# Substitutions in an antibody against a Sushi domain

The antibody Fv covers a surface of strands and loops on the Sushi domain of rat zona pellucida sperm-binding protein 3 receptor. Its heavy chain lies mainly across hydrophobic strand residues, while its light chain meets a phenylalanine and a proline-rich loop. Nothing here is measured: all structures and outcomes are computed predictions.

Target: ATCEPPPVINNGKHSGREEDLYTYGSMVIYSCDPSYTLFGNASIVCTVVNKTVGVWSPHPPACEK

Starting design: VH: QVQLVQSGAEVKKPGSSVKVSCKASGYTSDYYTIHWVRQAPGQGLEWMGEIIPGFDFTDYNQRFKGRVTITADESTSTAYMELSSLRSEDTAVYYCARSEYLGGELEQIWGQGTLVTVSS VL: DIVMTQTPLSLSVTPGQPASISCRSSQSLSYRGYPYLLHWYLQKPGQSPQLLIYEVSNRASGVPDRFSGSGSGTDFTLKISRVEAEDVGVYYCMQLRAQQRTFGQGTKLEIK

Predicted complex (target, then binder):
């Protein structure tokens, strides 16, 4: 099973690439644009629920002023 | 099951530094976060910072900024926390905690704690 | 910093009776309908803290179902439906909504 590409967040970006295949154990890290502060968890990992569903855990962070 | 084993207790003088290690033993994965948390005698828990070794990412409690350095050596499965310019107020038990998500669920384990005593 | 305020600071409970611990944040922990990053910990006497409840209401592995968590916004509650002797210790909430993670000041639970 695979995850969808990491969620896009406002005022920030993640380390993954569009063409990558996101499987169990894949990680990405988020960073915020200048002047924004990261809220939540900076990284997320692709996990598998019930052997078939790829889910990013935890949820992506926020970038806020 | 993974266990976290921390280095032994230390007695330090004010103005010096201490470096506490936290070694994971047993099976480990590559996708985890290590938190450092301290507890002064008779007091509550205080978050010091975290590291995500896979991304060489660190973040610190601003109240310690400039005095705390958190590092990791993935080849030995060991994380380190170094606190410099020690004061008597830094006397505390220092804990490491490892967090990871498995199957959508948060798994977290804690080291046994390391007592650091700062006295003249 | 987000200040986490716990009430009560200490609690004395007869075995078999329920207990409830409140945790209030100085600002909302909500973010776009995502699960709240609010965890509960127990530190038994002489031991390291252990995770009890993550993201408000999910029991950590091995935690008995008599423990439950709830809440939203700024108000969160840990409940123990029937207190047992092994539940003695200090309970902490922790928020990870902000980059500066913070704990509540703790609630000591004792057996009457």
């Amino acid at each position: 099973a695979t995850c969808e590409p990491p969620p896009v967040i406002n005022n920030g970006k993640h380390s993954g690439r569009e063409e990558d295949l996101y499987t169990y154990g894949s990680m990405v890290i988020y960073s915020c644009d200048p002047s924004y502060t990261l809220f939540g968890n900076a990284s997320i990992v692709c996990t598998v629920v019930n052997k078939t569903v790829g889910v990013w855990s935890p949820h992506p962070p926020a970038c806020e002023k | 099951q993974v266990q976290l084993v921390q280095s032994g207790a230390e007695v330090k003088k004010p103005g010096s530094s201490v470096k506490v290690s936290c070694k994971a033993s047993g099976y480990t994965s590559d996708y985890y976060t290590i938190h450092w948390v301290r507890q002064a005698p008779g007091q509550g828990l205080e978050w010091m910072g975290e590291i995500i070794p896979g991304f060489d990412f660190t973040d610190y409690n601003q109240r310690f900024k400039g005095r705390v350095t958190i590092t990791a050596d993935e080849s030995t499965s060991t994380a380190y926390m170094e606190l410099s310019s020690l004061r008597s107020e830094d006397t505390a038990v220092y804990y490491c905690a490892r967090s990871e998500y498995l199957g959508g669920e948060l798994e977290q384990i804690w080291g046994q704690g390391t007592l650091v005593t700062v006295s003249s | 910093d987000i200040v986490m305020t716990q009430t009560p600071l200490s609690l004395s409970v007869t075995p078999g009776q329920p207990a409830s611990i409140s945790c209030r944040s100085s600002q909302s922990l909500s973010y776009r309908g995502y699960p709240y990053l609010l965890h509960w910990y127990l530190q038994k006497p002489g031991q390291s803290p252990q995770l009890l409840i993550y993201e408000v209401s999910n029991r950590a592995s091995g935690v008995p179902d008599r423990f439950s968590g709830s809440g939203s916004g700024t108000d969160f509650t840990l409940k123990i439906s029937r207190v047992e002797a092994e539940d003695v210790g200090v309970y902490y909430c922790m928020q990870l909504r902000a980059q500066q993670r913070t704990f509540g000041q703790g609630t000591k639970l004792e057996i009457k």

Numbering is sequential along each chain. Binder residues are marked heavy or light, and all others belong to the target. Each variant is made from, and compared with, the best design so far.

## Light R32Y

Light Arg32, in CDR-L1, only grazes target Asn10. Does the R32Y variant show enhanced predicted affinity over the starting design?

Result: Yes, enhanced, and R32Y is kept. Light Tyr32 rests against Ala62 and light Pro35 against His59, although light Tyr31 loses its hydrogen bond to Pro61 and light Ala98 eases off Phe39. The loop may fit better overall.

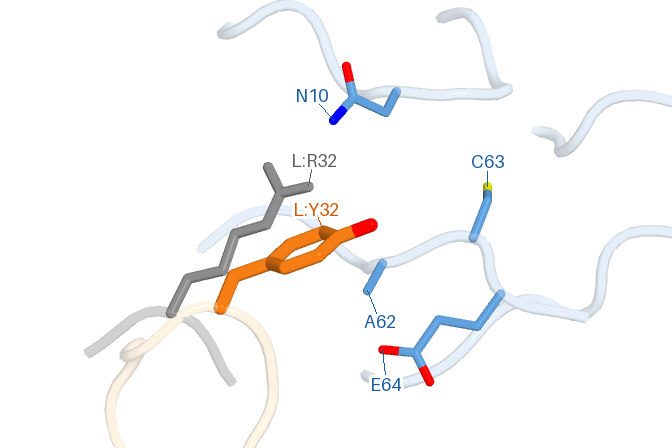
Light R32Y, with the old side chain gray, the new one orange, and target Asn10, Ala62 and Glu64 blue. The close-ups each come from a single predicted structure, whose polar contacts are dashed; some don't hold up in repeat predictions, and the text doesn't count them.

## Light R97Y

Light Arg97, in CDR-L3, touches Phe39, shares a backbone hydrogen bond with Gly40 and forms a salt bridge with Glu64. True or false: R97Y is predicted to loosen binding.

Result: False; modelled binding tightens, and R97Y is kept. Light Tyr97 gives up only the salt bridge, suggesting that an aromatic neighbour for Phe39 is worth more than the charge pair.

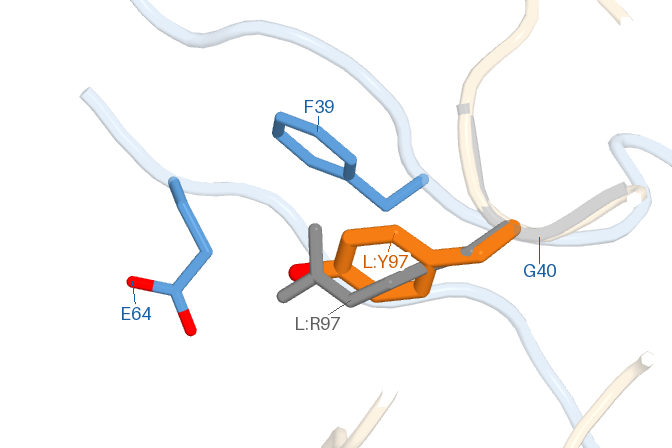
Light R97Y beside target Phe39, Gly40 and Glu64.

## Heavy L102D and light Y31L

Heavy Leu102, in CDR-H3, brushes Tyr24, while light Tyr31, in CDR-L1, lies against Pro61 and Ala62. What is the expected binding outcome?

Result: Probably improved binding, and both substitutions carry forward. Heavy Asp102 hydrogen-bonds to Tyr24, light Leu31 meets Phe39 and His59, and the backbone bond to Thr47 passes from heavy Gly104 to heavy Gly103. Either the polar pairing or the repacking could be responsible.

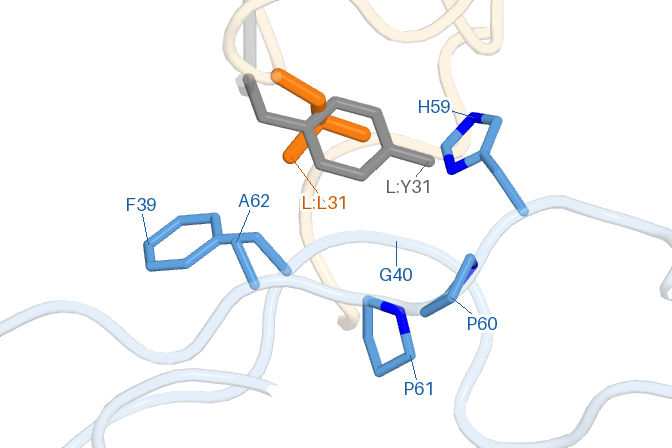
Light Y31L among target Phe39, His59, Pro61 and Ala62.

## Heavy T33E and light A98K

Heavy Thr33, in CDR-H1, has no stable contact, and light Ala98, in CDR-L3, scarcely reaches Phe39. Label this variant a predicted binding gain, loss or neutral.

Result: A large loss. Heavy Glu33 hydrogen-bonds to Ser43 and light Lys98 meets Phe39, but heavy Tyr31 loses packing against Tyr24 and Val45, and heavy Phe55 leaves Ser43. The added charges may disturb neighbouring packing.

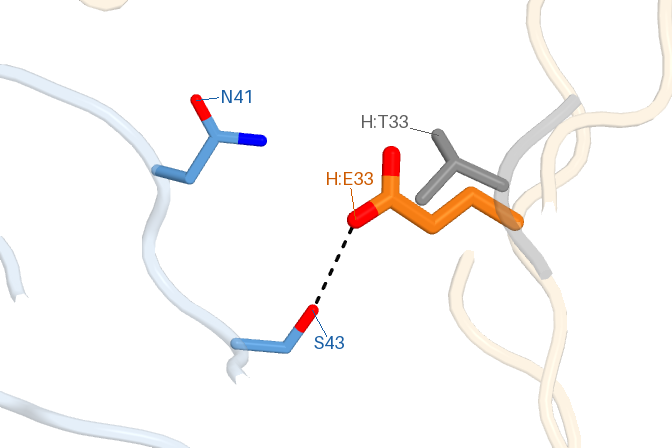
Heavy T33E near target Asn41 and Ser43.

## Light Y97D

Light Tyr97 leans on Phe39 and bonds to Gly40 through its backbone. Does the Y97D variant show enhanced predicted affinity?

Result: No, greatly diminished. Light Asp97 keeps the backbone bond but loses Phe39, and light Pro35 stops packing against His59. A short, charged side chain seems a poor partner for the phenyl ring.

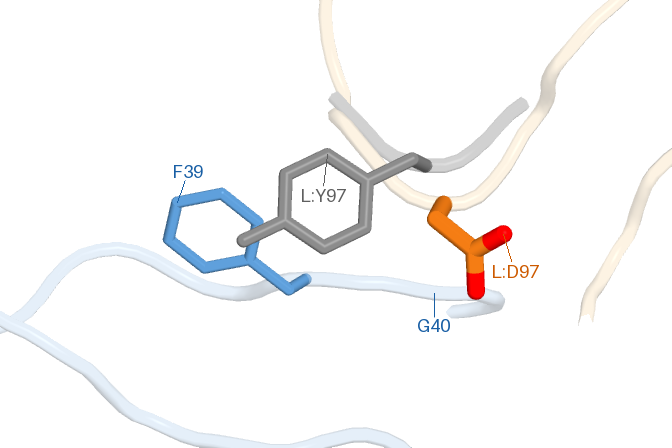
Light Y97D beside target Phe39 and Gly40.

## Heavy Y31F and light Y32R

Heavy Tyr31, in CDR-H1, hydrogen-bonds to Tyr24 and covers it along with Gly25, Met27 and Val45. Light Tyr32 now just skims Glu64. True or false: this variant is predicted to bind less tightly.

Result: False; predicted binding is roughly equal, and neither substitution is kept. Heavy Phe31 retains the packing without the hydrogen bond, while light Arg32 touches Ala62 and forms a salt bridge with Glu64. The effects may be small or may cancel.

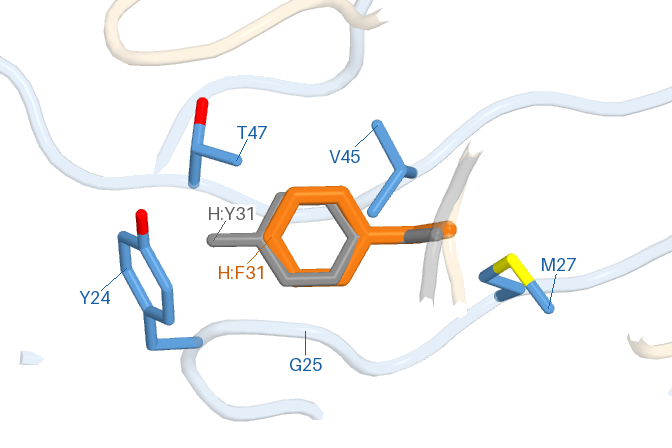
Heavy Y31F with target Tyr24, Gly25, Met27 and Val45.

## Heavy F55I and light L96I

Heavy Phe55, in CDR-H2, spans Met27, Val28, Ile29 and Ser43. Light Leu96, in CDR-L3, grazes Gly40 and Asn41. What is the expected binding outcome?

Result: Probably diminished binding. Heavy Ile55 reaches only Met27 and Ile29, heavy Phe57 loses Ala42, and light Ile96 remains peripheral. Reduced coverage of the strands is the likelier cause.

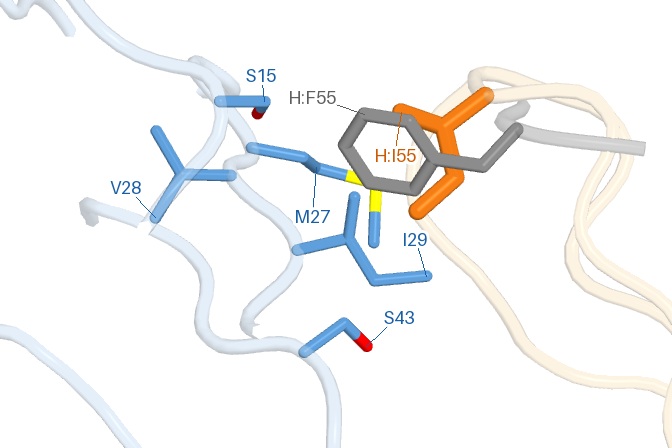
Heavy F55I with target Met27, Val28, Ile29 and Ser43.

## Heavy Y31L and light L37W

Heavy Tyr31 bonds to Tyr24 and covers the Met27 patch, while light Leu37, in CDR-L1, contacts Gly40 and His59. Label the predicted binding change as gain, loss or neutral.

Result: Loss. Heavy Leu31 gives up Tyr24, and light Trp37 retains only Gly40. Light Tyr34 loses Pro60 and light Pro35 its bond to His59, so the bulky indole may displace the loop, though either substitution could contribute.

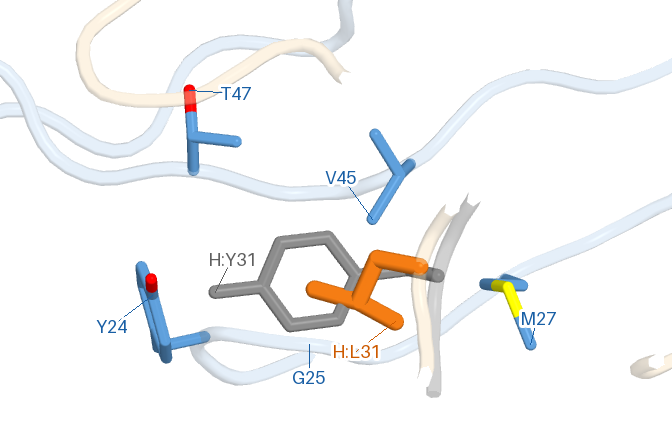
Heavy Y31L with target Tyr24, Gly25, Met27 and Val45.

## Heavy Y101R and light Y32L

Heavy Tyr101, in CDR-H3, sits against Ser57 and Pro58, and light Tyr32 skims Glu64. Does this variant show enhanced predicted affinity?

Result: No, sharply diminished. Heavy Arg101 keeps the same partners, while light Leu32 has no lasting contact. Heavy-chain contacts with Ser43, Val45 and Thr47 drop away. Arginine may replace a ring poorly against proline, but its effect is not isolated.

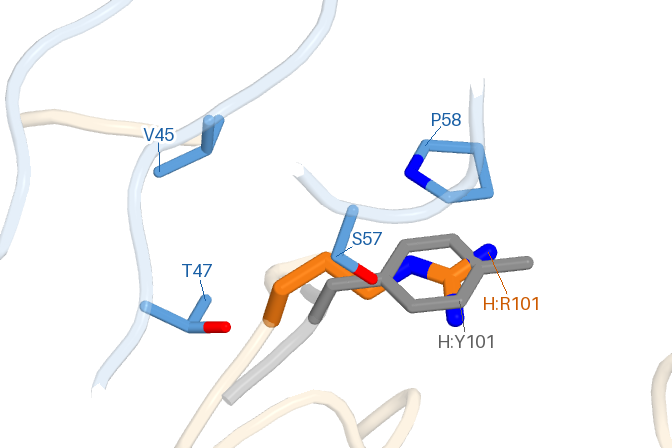
Heavy Y101R near target Val45, Thr47, Ser57 and Pro58.

## Light A98D

Light Ala98 lies at the fringe of Phe39. True or false: the A98D variant is predicted to bind less tightly than the best design so far.

Result: False; modelled binding is roughly equal, and alanine stays. Light Asp98 does pack against Phe39, but the cost of placing a carboxylate there may offset the added contact.

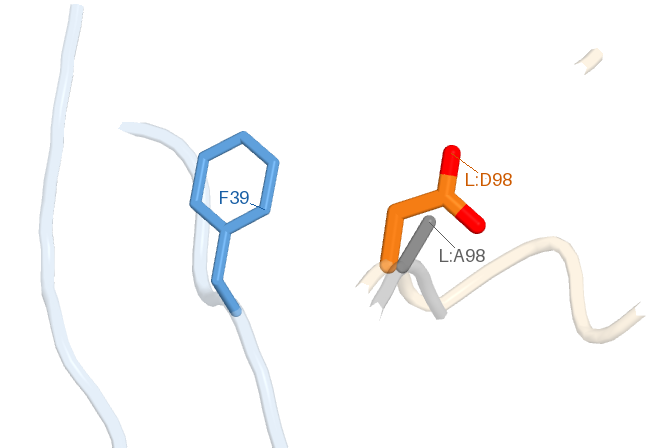
Light A98D beside target Phe39.

## Heavy F55L and light Y97V

Heavy Phe55 covers the strands around Met27, and light Tyr97 engages Phe39 and Gly40. What is the expected binding outcome?

Result: Probably much diminished binding. Heavy Leu55 loses Val28 and Ser43, while light Val97 keeps its partners. Smaller aliphatic groups probably cover less surface than the rings, although the loss cannot be divided between them.

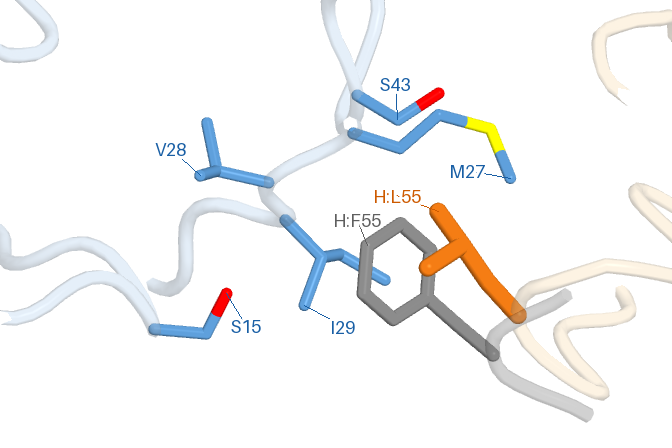
Heavy F55L with target Met27, Val28, Ile29 and Ser43.

## Light Y34N and light L37H

In CDR-L1, light Tyr34 rests on His59 and Pro60, and light Leu37 on Gly40 and His59. Label this variant a predicted binding gain, loss or neutral.

Result: A large loss. Both new residues make only glancing contact, and light Pro35 loses its backbone bond to His59. These polar replacements apparently fail to maintain the packing around that histidine.

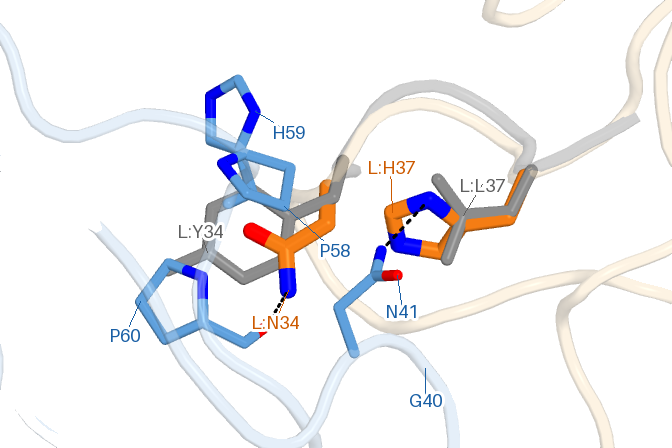
Light Y34N and L37H near target Gly40, Asn41, His59 and Pro60.

## Light L31V and light Y34E

Light Leu31 touches Phe39 and His59, while light Tyr34 touches His59 and Pro60. Does this variant show enhanced predicted affinity?

Result: No, diminished. Light Val31 merely brushes Ala62, light Glu34 hardly reaches His59, and light Leu37 loses His59. Valine may be too short, and glutamate lacks a flat face for packing.

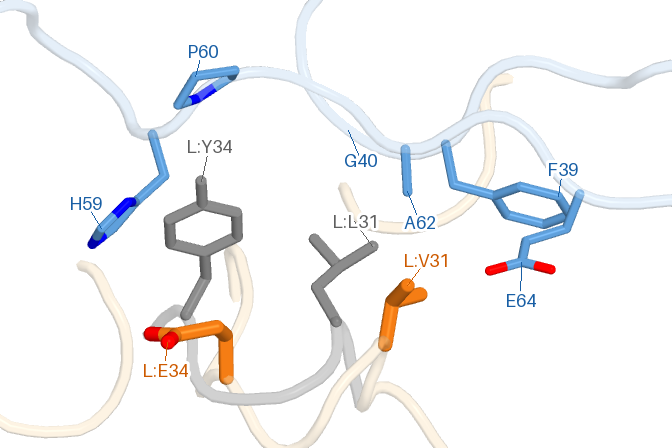
Light L31V and Y34E near target Phe39, His59, Pro60 and Ala62.

## Heavy F57V

Heavy Phe57, in CDR-H2, bridges Ile29 and Ala42. True or false: the F57V variant is predicted to bind less tightly.

Result: True, and by a wide margin. Heavy Val57 holds Ile29 but misses Ala42, and the Thr47 bond shifts to heavy Gly104. This lone substitution suggests that the patch needs reach as well as hydrophobicity.

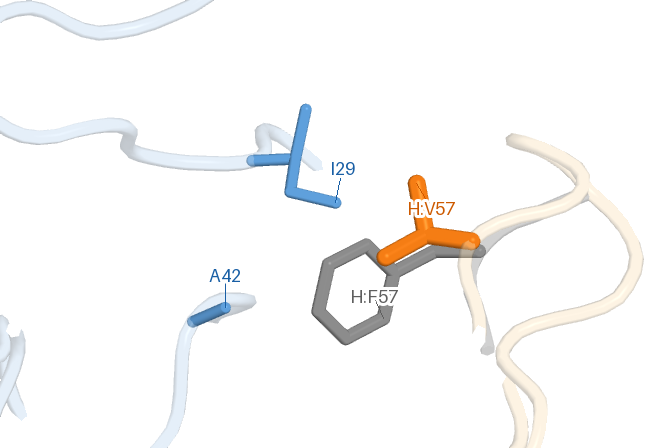
Heavy F57V beside target Ile29 and Ala42.

## Light Y97N

Light Tyr97 contacts Phe39 and bonds to the Gly40 backbone. What is the expected binding outcome of Y97N?

Result: Probably diminished binding. Light Asn97 preserves both interactions, so the contacts alone do not explain it. Tyrosine also outperforms arginine and aspartate here, consistent with a preference for a broad aromatic surface.

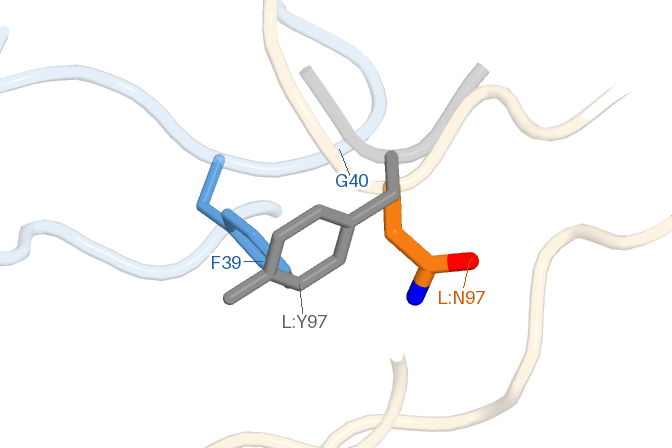
Light Y97N beside target Phe39 and Gly40.

## Heavy Y31N and light P35Y

Heavy Tyr31 contacts Tyr24, Gly25, Met27 and Val45. Light Pro35, in CDR-L1, holds His59 through packing and a backbone hydrogen bond. Label the predicted binding change as gain, loss or neutral.

Result: Gain, and both substitutions are kept. Heavy Asn31 trades Tyr24 for a hydrogen bond to the Gly25 backbone, while heavy Asp102 settles against Tyr24. Light Tyr35 meets His59 without the backbone bond, and light Leu37 leaves His59. The new hydrogen bond, the new ring or both may outweigh the losses.

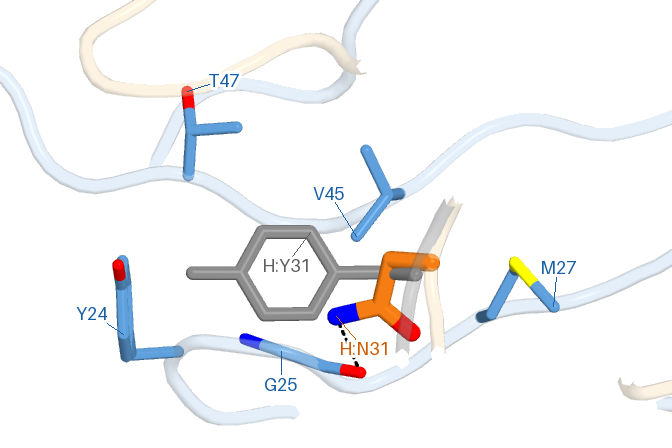
Heavy Y31N with target Tyr24, Gly25, Met27 and Val45.

## Light L31F and light Y35T

Light Leu31 now touches Phe39 and Ala62, and light Tyr35 rests on His59. Does this variant show enhanced predicted affinity?

Result: No, greatly diminished. Light Phe31 keeps only Ala62, and light Thr35 has no stable partner. Light Tyr36 reaches His59, but light Tyr32 loses His59 and its bond to the Pro61 backbone. Redistributing bulk probably spoils the loop's fit.

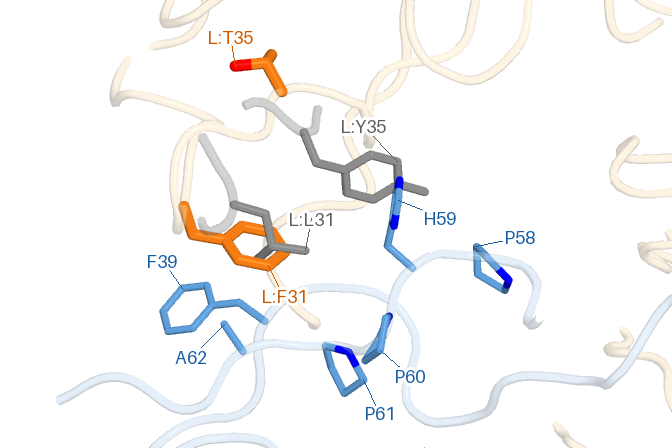
Light L31F and Y35T near target Phe39, His59, Pro61 and Ala62.

## Heavy Y101L

Heavy Tyr101 lies over Ser57 and Pro58. True or false: the Y101L variant is predicted to bind less tightly.

Result: True, modelled binding weakens. Heavy Leu101 retains only Ser57, and heavy-chain contacts with Tyr24, Ser43 and Thr47 are reduced. A ring against Pro58 may help position CDR-H3.

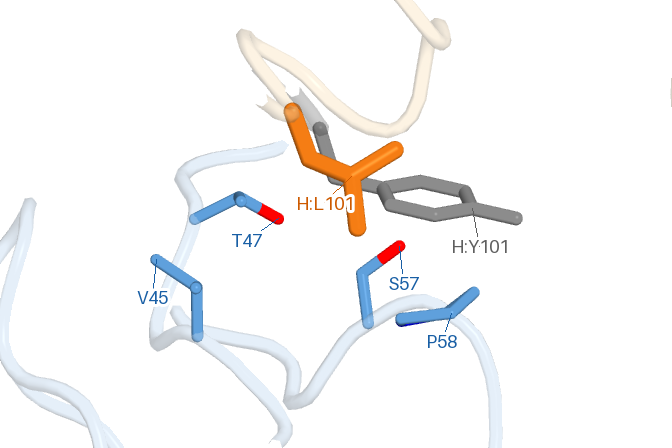
Heavy Y101L near target Val45, Thr47, Ser57 and Pro58.

## The final design

The best design overall carries heavy Y31N and L102D with light Y31L, R32Y, P35Y and R97Y. It is predicted to bind far better than the start, with a confidently modelled interface.

Final design: VH: QVQLVQSGAEVKKPGSSVKVSCKASGYTSDNYTIHWVRQAPGQGLEWMGEIIPGFDFTDYNQRFKGRVTITADESTSTAYMELSSLRSEDTAVYYCARSEYDGGELEQIWGQGTLVTVSS VL: DIVMTQTPLSLSVTPGQPASISCRSSQSLSLYGYYYLLHWYLQKPGQSPQLLIYEVSNRASGVPDRFSGSGSGTDFTLKISRVEAEDVGVYYCMQLYAQQRTFGQGTKLEIK

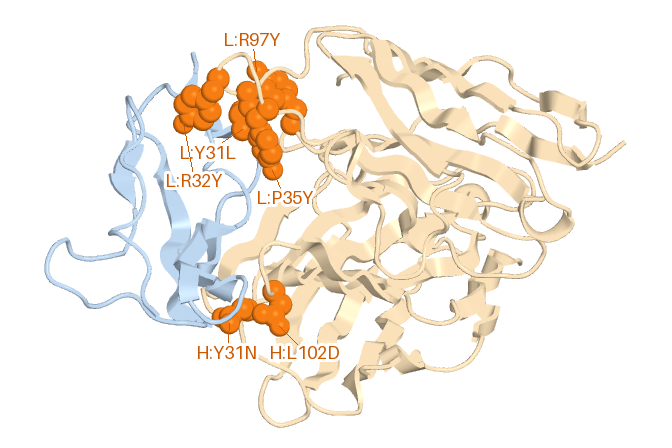
The whole final complex, with the target pale blue, the binder pale orange and the substituted side chains as orange spheres.

## What this target wants

On the heavy chain, the predictions favor aromatic coverage: Phe55 and Phe57 over the patch around target Ile29, and Tyr101 against target Pro58. Short polar residues fit where they find hydrogen bonds, as heavy Asn31 and heavy Asp102 do, although each arrives with a second substitution.

On the light chain, they favor Tyr97 and Leu31 against target Phe39, tyrosines at 32, 34 and 35 around target His59, and Leu37 beside target Gly40. Of these, only light positions 32 and 97 are tested alone. Hydrogen bonds to target Gly40 and Thr47 accompany this packing.

The predictions argue against shrinking the rings at heavy 55, 57 and 101, placing small or charged residues at light 97, or stripping the packing around target His59. A new salt bridge or hydrogen bond does not by itself improve predicted binding, so judge each substitution by what its neighbours lose as well.